User: The target is the phosphate-specific transport system accessory protein PhoU, from Chloroflexota: MARLRENYHHELSDLQRELLALGRMADEAVRRALWALRQGAVGEAEAIIRGDDIIDTATEELTHHAMRIIATQGPVAGDLREVSSYLQCGGELERIGDYAEGIANLVVRSGGSLSAELPPEIDQMAVEARAMLGQALDALVALDPTINLRLKEHDDTVDDAYERLLVALTAAMQADPAMVVPGTLLLWVGHNLERIADRATNIGEYVEYIVRGQISSRQDDPPAAP

The starting design is an 85-residue minibinder: SNLPEYLKELMKLLKEFDSDEDFIKLLLEVIIKIIKFKNMKDFNDEDFDALDEFLDMLDEETDDKDVKNIIKELKEEVKKEREEK

In silico complex, binder last:
Amino acid sequence: MARLRENYHHELSDLQRELLALGRMADEAVRRALWALRQGAVGEAEAIIRGDDIIDTATEELTHHAMRIIATQGPVAGDLREVSSYLQCGGELERIGDYAEGIANLVVRSGGSLSAELPPEIDQMAVEARAMLGQALDALVALDPTINLRLKEHDDTVDDAYERLLVALTAAMQADPAMVVPGTLLLWVGHNLERIADRATNIGEYVEYIVRGQISSRQDDPPAAP
Amino acid sequence: SNLPEYLKELMKLLKEFDSDEDFIKLLLEVIIKIIKFKNMKDFNDEDFDALDEFLDMLDEETDDKDVKNIIKELKEEVKKEREEK
């Protein structure tokens, strides 16, 4: 007779490994998109766009695995929080992949021309967003809820850079009508980076939920105490 | 003026790519600032036509009621400015 509790822990460990593999795929997509942006590498951007289905497929496999665990294993409250949070983190990582593809699409649409005059705010946002993603994934491994405060501080840095980017690009568009289209494309790059950072903070919130039974940004009393 | 061509290119980009409500709102704020800087009293019929078409497209792309209200108010301001010419 199989030991239900030990089989569940094995399945949960497998699900976590699948999630971290998905996280590495999302980070690689972001790295490649940013490299293509900096280099004006239209061919690489096109390759990123053609290859995006890998993250979608991995996310679907993760989702099916998580749902099967819930349906067949009957997890207890703490374990259910972990499985459901891994499911939700999979969705966040898929969205991060989509935003990386969004940057690649902007490289293709611009013909690579955005690389010539990248605002320093984009570089700052790019470095911070990738760092936040790495920190969020490390926190998932460690189940470290204290990372959430650090992620929020880094997100503030990204938000501040995004505001400066908006001011700088708006001024450029006002000064030169020819900047309206390229300035909008650069704002869109910044938007995708801000969304990536925001998704990383959501992953941090799910780590907190696994450990503490609630997400700080939606602070209600827990539904039940042990 | 180059405004009609630039707005036409922006419309193509927005139709090709999924955008979220926050980016549409940001783009509206930027366009409002650009329009006020150029002074609508200097717009010709092509400028007004291009702006109206662009705002109609944005209204179609958004489901956000607050964004739709911003678009509606801007369209009314554009109409009044055009009629005063």
């Amino acid at each position: 007779m199989a030991r239900l509790r030990e089989n569940y822990h094995h399945e949960l460990s497998d699900l976590q490994r699948e999630l971290l593999a998905l996280g590495r795929m999302a980070d690689e997509a972001v790295r490649r998109a940013l490299w293509a942006l900096r280099q004006g590498a239209v061919g690489e951007a096109e390759a990123i766009i053609r290859g995006d289905d890998i993250i979608d497929t991995a996310t679907e496999e993760l989702t099916h695995h998580a749902m099967r665990i819930i349906a067949t294993q009957g997890p207890v409250a703490g374990d259910l929080r972990e499985v459901s949070s891994y499911l939700q983190c999979g969705g966040e990582l898929e969205r991060i992949g989509d935003y990386a593809e969004g940057i690649a699409n902007l490289v293709v649409r611009s013909g690579g021309s955005l690389s010539a005059e990248l605002p320093p705010e984009i570089d700052q946002m790019a470095v911070e967003a990738r760092a936040m993603l790495g920190q969020a994934l490390d926190a998932l491994v460690a189940l470290d809820p204290t990372i959430n405060l650090r992620l929020k501080e880094h997100d503030d840095t990204v938000d501040d850079a995004y505001e400066r980017l908006l001011v700088a690009l708006t001024a450029a568009m006002q000064a030169d009508p020819a900047m309206v289209v390229p300035g909008t494309l650069l704002l869109w790059v910044g938007h995708n980076l801000e969304r990536i950072a925001d998704r990383a903070t959501n992953i941090g919130e799910y780590v907190e939920y696994i450990v503490r039974g609630q997400i700080s940004s939606r602070q209600d009393d827990p539904p039940a105490a042990p | 003026s180059n405004l009609p061509e630039y707005l036409k290119e922006l419309m193509k980009l927005l139709k090709e790519f999924d955008s979220d409500e926050d980016f549409i709102k940001l783009l509206l704020e930027v366009i409002i600032k650009i329009i006020k800087f150029k002074n609508m009293k200097d717009f010709n019929d092509e400028d007004f036509d291009a702006l109206d078409e662009f705002l109609d497209m944005l209204d179609e792309e958004t489901d956000d009621k607050d964004v739709k209200n911003i678009i509606k108010e801007l369209k009314e301001e554009v109409k009044k400015e055009r009629e005063e010419k």

Where do they meet?

Model: On a helical face of PhoU. The binder's first helix lies against target P177, A178, V181, T184 and L185, with binder E16 forming a salt bridge to target R109. The following loop reaches target N105, L106, W188 and H191, and the second helix runs from target L187 toward M173 and Q174. All structures and outcomes here are computed predictions, not laboratory measurements.

User: Is L26→F/K38→L an upgrade on the starting binder?

Model: No, a predicted downgrade. In helix 2, residue 26 leaves target Y162 and L166 for L187, W188 and H191, while L38 meets target Q174. The binder shifts, and its Y6 and L13 lose contacts, perhaps to accommodate the bulky ring. The start remains the current lead.

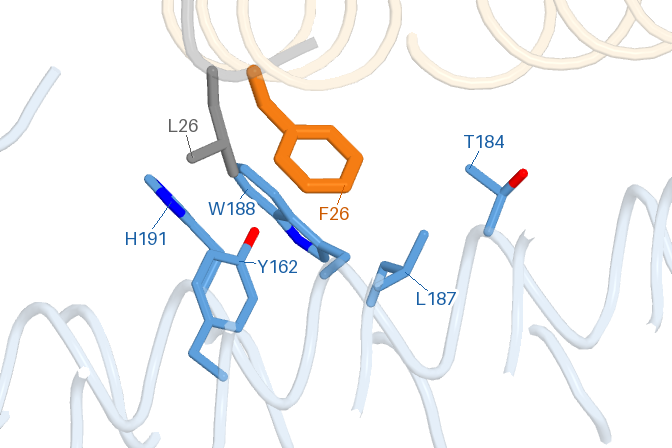
L26→F near target L187, W188 and H191, with the old binder overlaid on the new pose, the old side chain gray, the new orange and target residues blue. In every panel, a dashed line is a polar contact in that particular model; some don't hold up in repeat predictions, and the text doesn't count them.

User: Does F17→Y/L27→E improve recognition of the target?

Model: No, predicted recognition worsens. Loop residue F17 sits among target N105, L106, R109 and W188, and L27 meets target T184. The variant cannot be placed reliably; burying a new hydroxyl or charge may be costly.

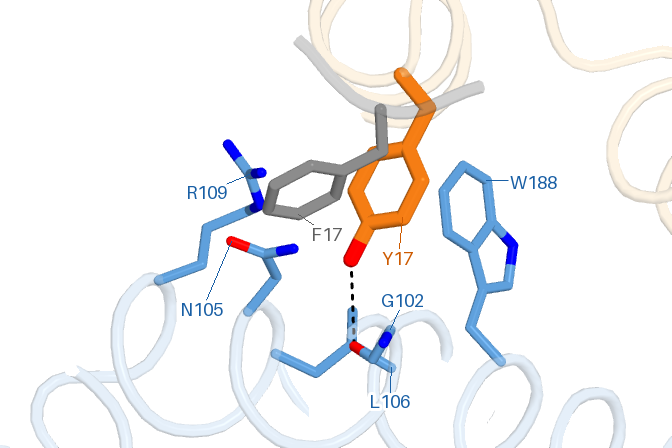
F17→Y beside target N105, L106, R109 and W188.

User: How does S1→D/L26→T fare against the current lead?

Model: It is predicted to fare better, and becomes the current lead. The N-terminal residue, previously without a stable partner, now grazes target P177. T26 only brushes target Y162 and L166, where leucine rested firmly. These light contacts don't explain the gain, and neither mutation is tested alone.

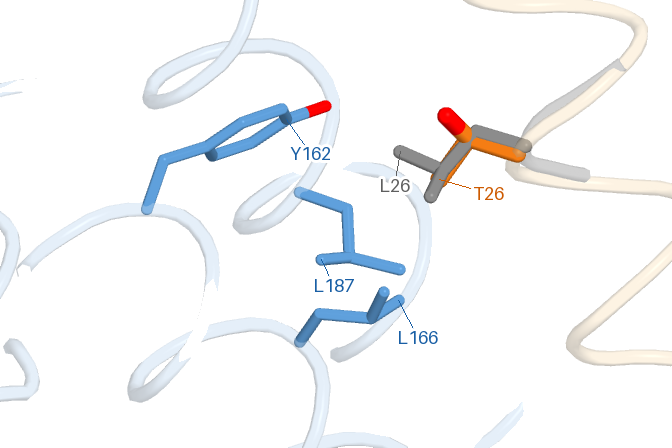
L26→T with target Y162, L166 and L187.

User: Is F23→W/T26→A an upgrade?

Model: No, a large predicted downgrade. F23, in helix 2, nestles among target T184, L187, W188 and H191. Tryptophan may be too big there, while alanine trims a side chain already making little contact. With no dependable pose, that remains an inference.

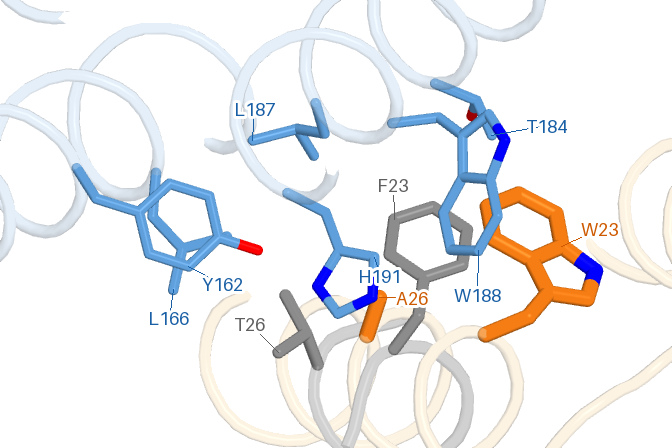
F23→W/T26→A with target Y162, L166, T184, L187, W188 and H191.

User: Does D20→N/I34→M confer better recognition?

Model: No, modelled recognition worsens sharply. In the current lead, loop residue D20 hydrogen-bonds to target H191, and I34 in helix 2 leans on target M173. The variant's position is uncertain; losing the charge or the rigid branched side chain could be responsible.

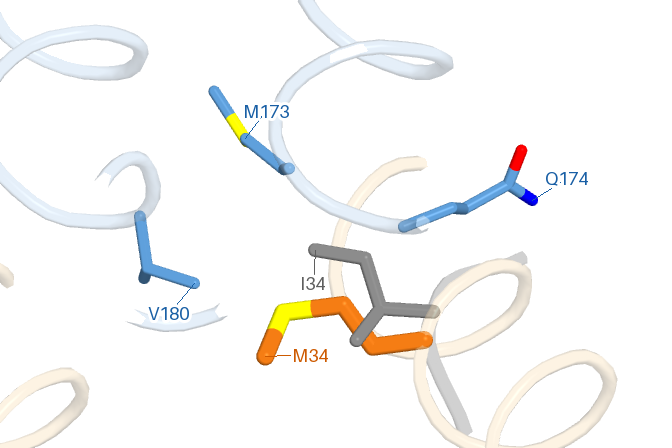
I34→M overlaid on the earlier pose, near target M173, Q174 and V180.

User: Briefly, how does D22→T/F23→L fare?

Model: Far worse in the prediction, with no trustworthy pose. Binder D22 only skims target H191 and R195, so the likelier cost is losing the F23 ring against target L187, W188 and their neighbours.

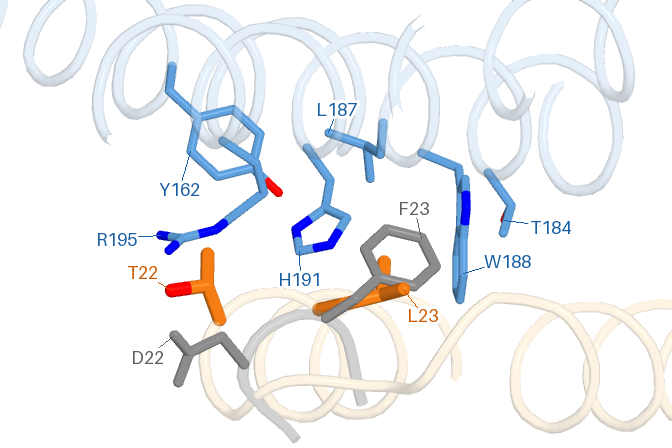
D22→T/F23→L with target L187, W188, H191 and R195.

User: Is F23→L an upgrade when paired with F37→N?

Model: No, a steep computed downgrade. Of the ring's target partners, L23 keeps only W188, and N37 gives up target Q174. The binder shifts, gaining a salt bridge from its K33 to target E163 but losing the D20 hydrogen bond. Leucine may underfill the space at 23.

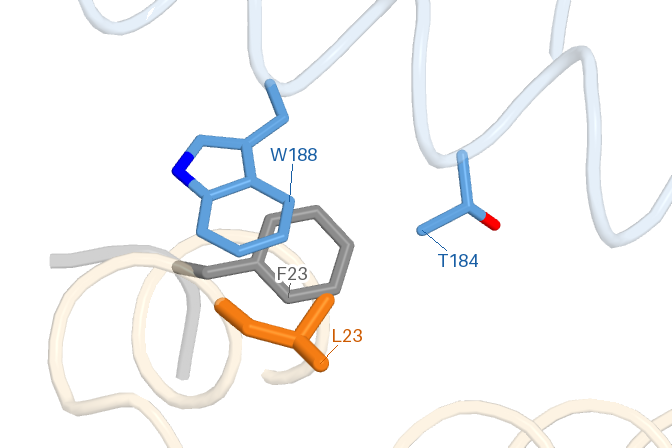
F23→L near target T184 and W188, with the old binder overlaid on the new pose.

User: Does L10→D/L13→G improve recognition?

Model: No, it is predicted to become much worse. In helix 1, L10 covers target V180, V181 and T184, and L13 meets target R109 and L185. Neither replacement holds a contact, and the binder docks differently. A carboxylate and a missing side chain probably suit this largely nonpolar patch poorly.

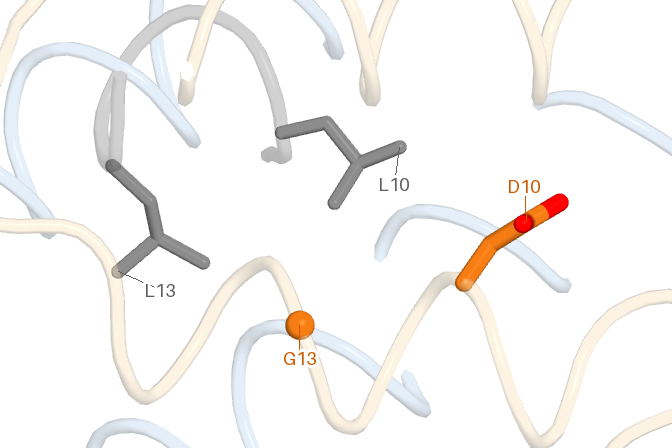
L10→D/L13→G, with the old binder overlaid on the new pose.

User: How does the L10→A/D18→N design compare?

Model: It is expected to fare far worse, and has no clear placement. Loop residue D18 only grazes target W188, so suspicion falls on alanine being too short to replace L10 against target V180, V181 and T184.

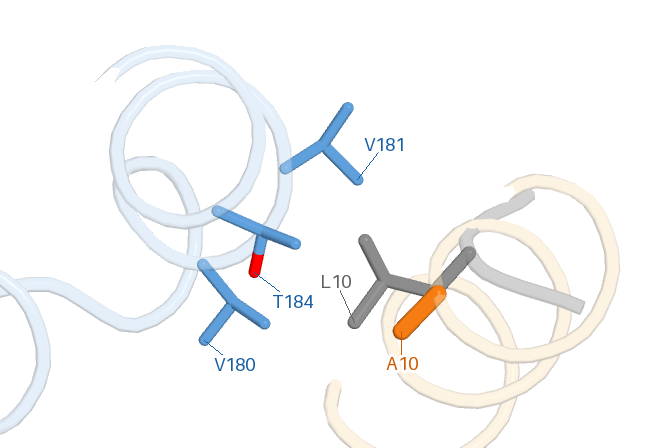
L10→A with target V180, V181 and T184.

User: Is D1→P/Y6→F an upgrade?

Model: No, a large modelled downgrade. P1 settles against target P177, while residue 6 in helix 1 trades target P177, A178 and V181 for V180. Despite some new contacts elsewhere, binder L13, F17 and V30 lose target R109, N105 and M173 respectively, which may outweigh the gains.

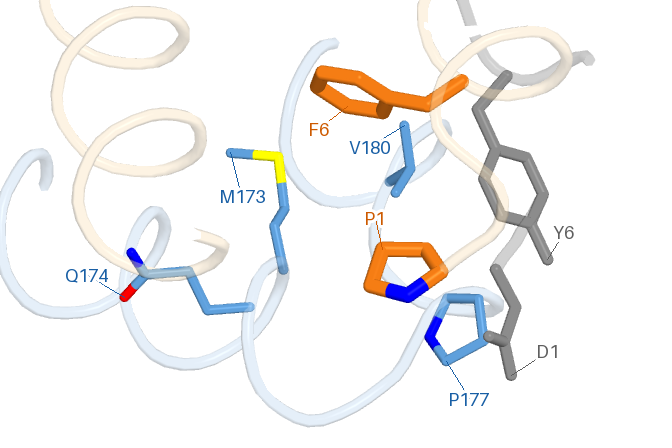
D1→P/Y6→F near target P177 and V180, with the old binder overlaid on the new pose.

User: Does L10→Q/D20→V give better recognition?

Model: No, computed recognition falls steeply. Q10 loses the target patch around V181, V20 loses target H191, and the binder sits differently. Glutamine is polar and valine's side chain cannot hydrogen-bond, so each plausibly mismatches its site.

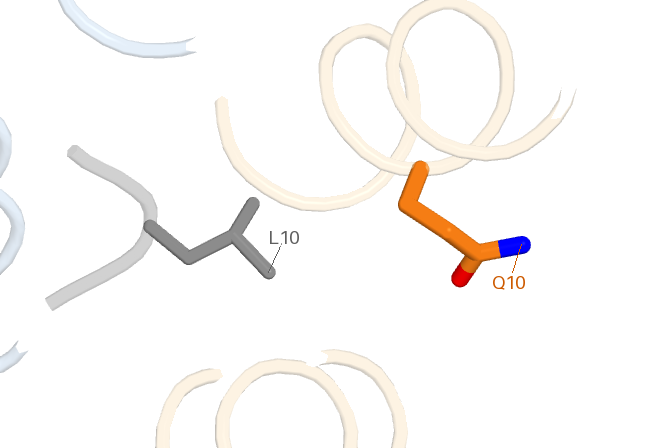
L10→Q, with the old binder overlaid on the new pose.

User: How does L10→F/D22→H fare?

Model: Much worse, by prediction, and its pose is unresolved. Phenylalanine keeps position 10 hydrophobic, so leucine's shape may matter against target V180, V181 and T184. Histidine also removes a negative charge near target R195, so the cause is ambiguous.

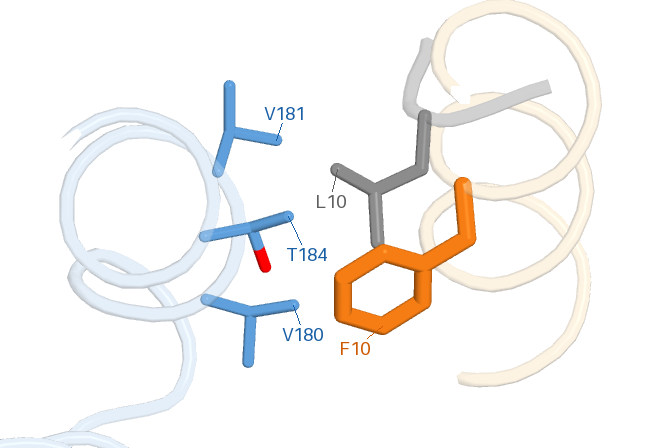
L10→F with target V180, V181 and T184.

User: Is D22→E/I34→Y an upgrade?

Model: No, a major predicted downgrade. The longer E22 forms a salt bridge with target R195 but also approaches the like-charged E194. Y34 keeps target M173 and adds Q174. Repulsion or tyrosine's bulk may cost more than the added contacts return.

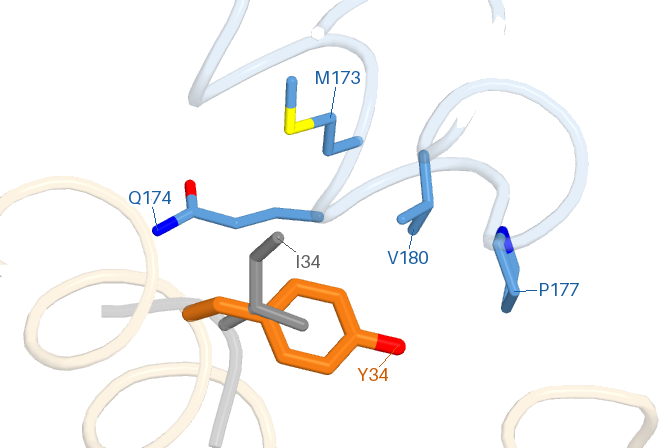
I34→Y with target M173, Q174, P177 and V180.

User: Does L13→I/F17→M improve recognition?

Model: Yes, predicted recognition improves, and both mutations join the current lead. I13 keeps target L185 but drops R109 here, while M17 retains the ring's target partners N105, L106, R109 and W188. Flexible methionine may fit among them more comfortably, though the contacts alone don't explain the gain or assign the credit.

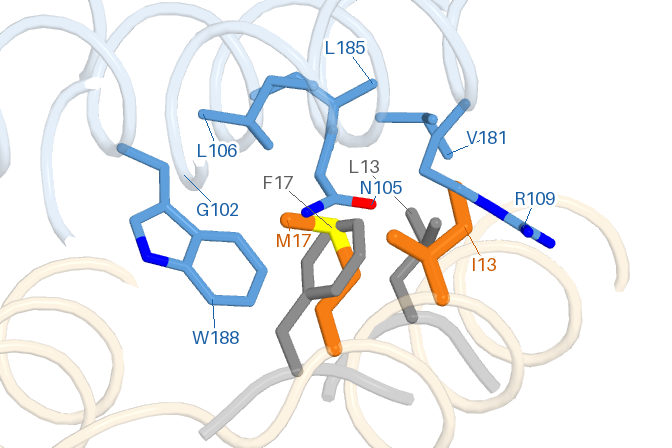
L13→I/F17→M with target N105, L106, R109, L185 and W188.

User: How does Y6→L/K33→L fare against that design?

Model: Far worse, as modelled. L6 keeps target P177 and swaps A178 for V181. L33 still meets target T170 but lacks lysine's backbone hydrogen bond with target Q174. Although other contacts appear, binder V30, I34 and F37 let go of target M173 and Q174, suggesting that the bond helps seat helix 2.

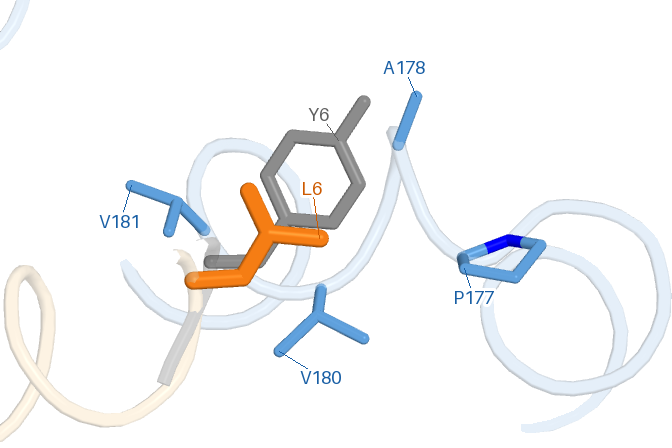
Y6→L with target P177, A178, V180 and V181.

User: Is I13→W/F23→Q an upgrade?

Model: No, a severe downgrade is predicted, with no convincing pose. Tryptophan may crowd target L185 where I13 fits, and glutamine would replace an aromatic ring with a polar amide beside target L187 and W188.

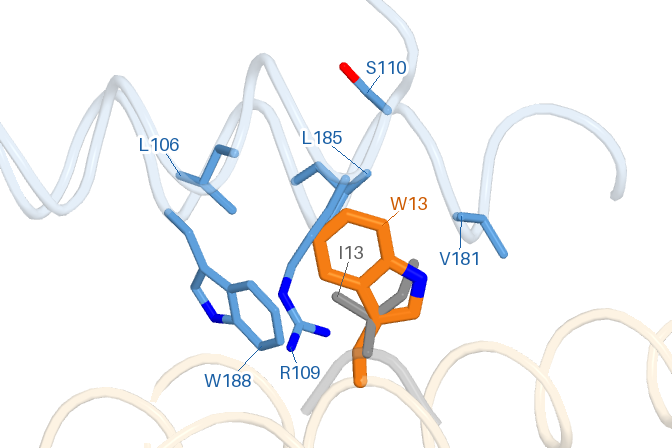
I13→W with target L106, R109, L185 and W188.

User: Does L7→F/F23→T confer improved recognition?

Model: No, recognition is expected to be far poorer, and the placement is unreliable. L7 in helix 1 hardly reaches target V180. Threonine probably cannot span target T184, L187, W188 and H191 as F23 does, though added bulk at 7 could contribute.

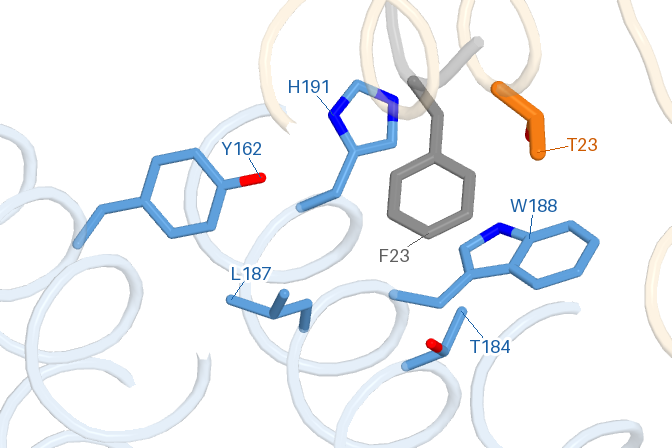
F23→T with target T184, L187, W188 and H191.

User: How does P4→A/Y6→A fare?

Model: Better in the prediction, so it becomes the current lead. Position 4 has no lasting target contact before or after. Residue 6 leaves target P177 and A178 for V180, and binder K38 now rests on target P177. A smaller residue 6 may allow a closer approach, and alanine may favor helix 1, but the effects aren't separated.

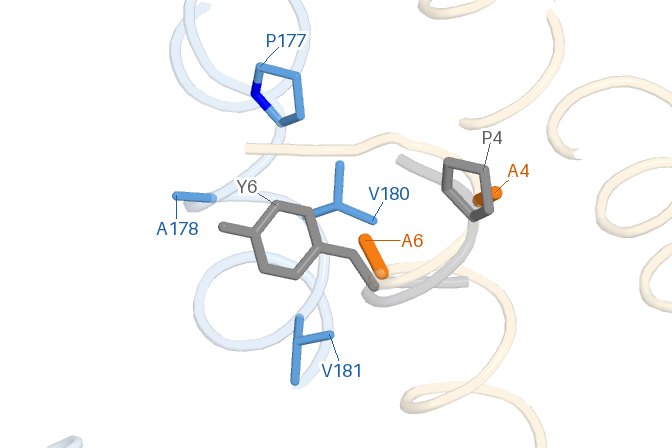
P4→A/Y6→A with target P177, A178, V180 and V181.

User: Which design is best overall?

Model: The one carrying S1→D/P4→A/Y6→A/L13→I/F17→M/L26→T: DNLAEALKELMKILKEMDSDEDFIKTLLEVIIKIIKFKNMKDFNDEDFDALDEFLDMLDEETDDKDVKNIIKELKEEVKKEREEK

It is predicted to do far better than the start, with a confidently modelled interface.

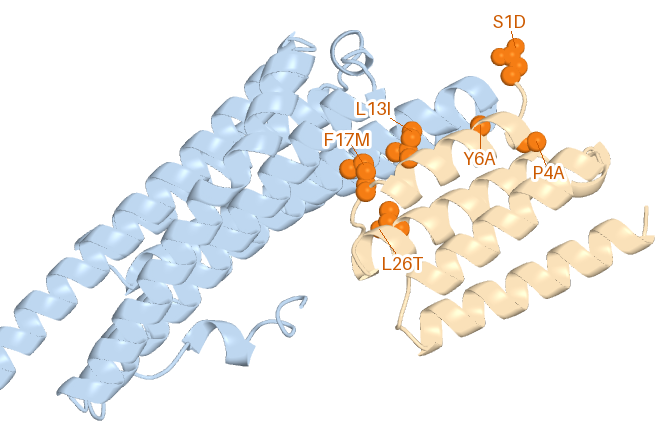
The final complex, with the target pale blue, the binder pale orange and side chains that differ from the start as orange spheres.

User: What does this target want from a binder?

Model: The predictions favor a hydrophobic centre with closely matched side chain sizes: binder F23 against target T184, L187, W188 and H191, L10 on target T184, and L14 on target W188. Beside these, they favor isoleucine at 13 against target L185 and R109, and methionine at 17 against target N105, L106 and W188. Binder V30, I34 and F37 cover target M173 and Q174.

The favored polar links are binder E16 to target R109, D20 to target H191, and K33 to target Q174. Small residues suit the edges, with alanine at 6 by target V180 and threonine at 26 by target L187.

The predictions disfavor designs that replace F23 or L10, remove D20 or K33, put glycine or tryptophan at 13, or add bulk at 26 or 34, even when new contacts appear. Because the mutations come in pairs, each single-position preference is an inference.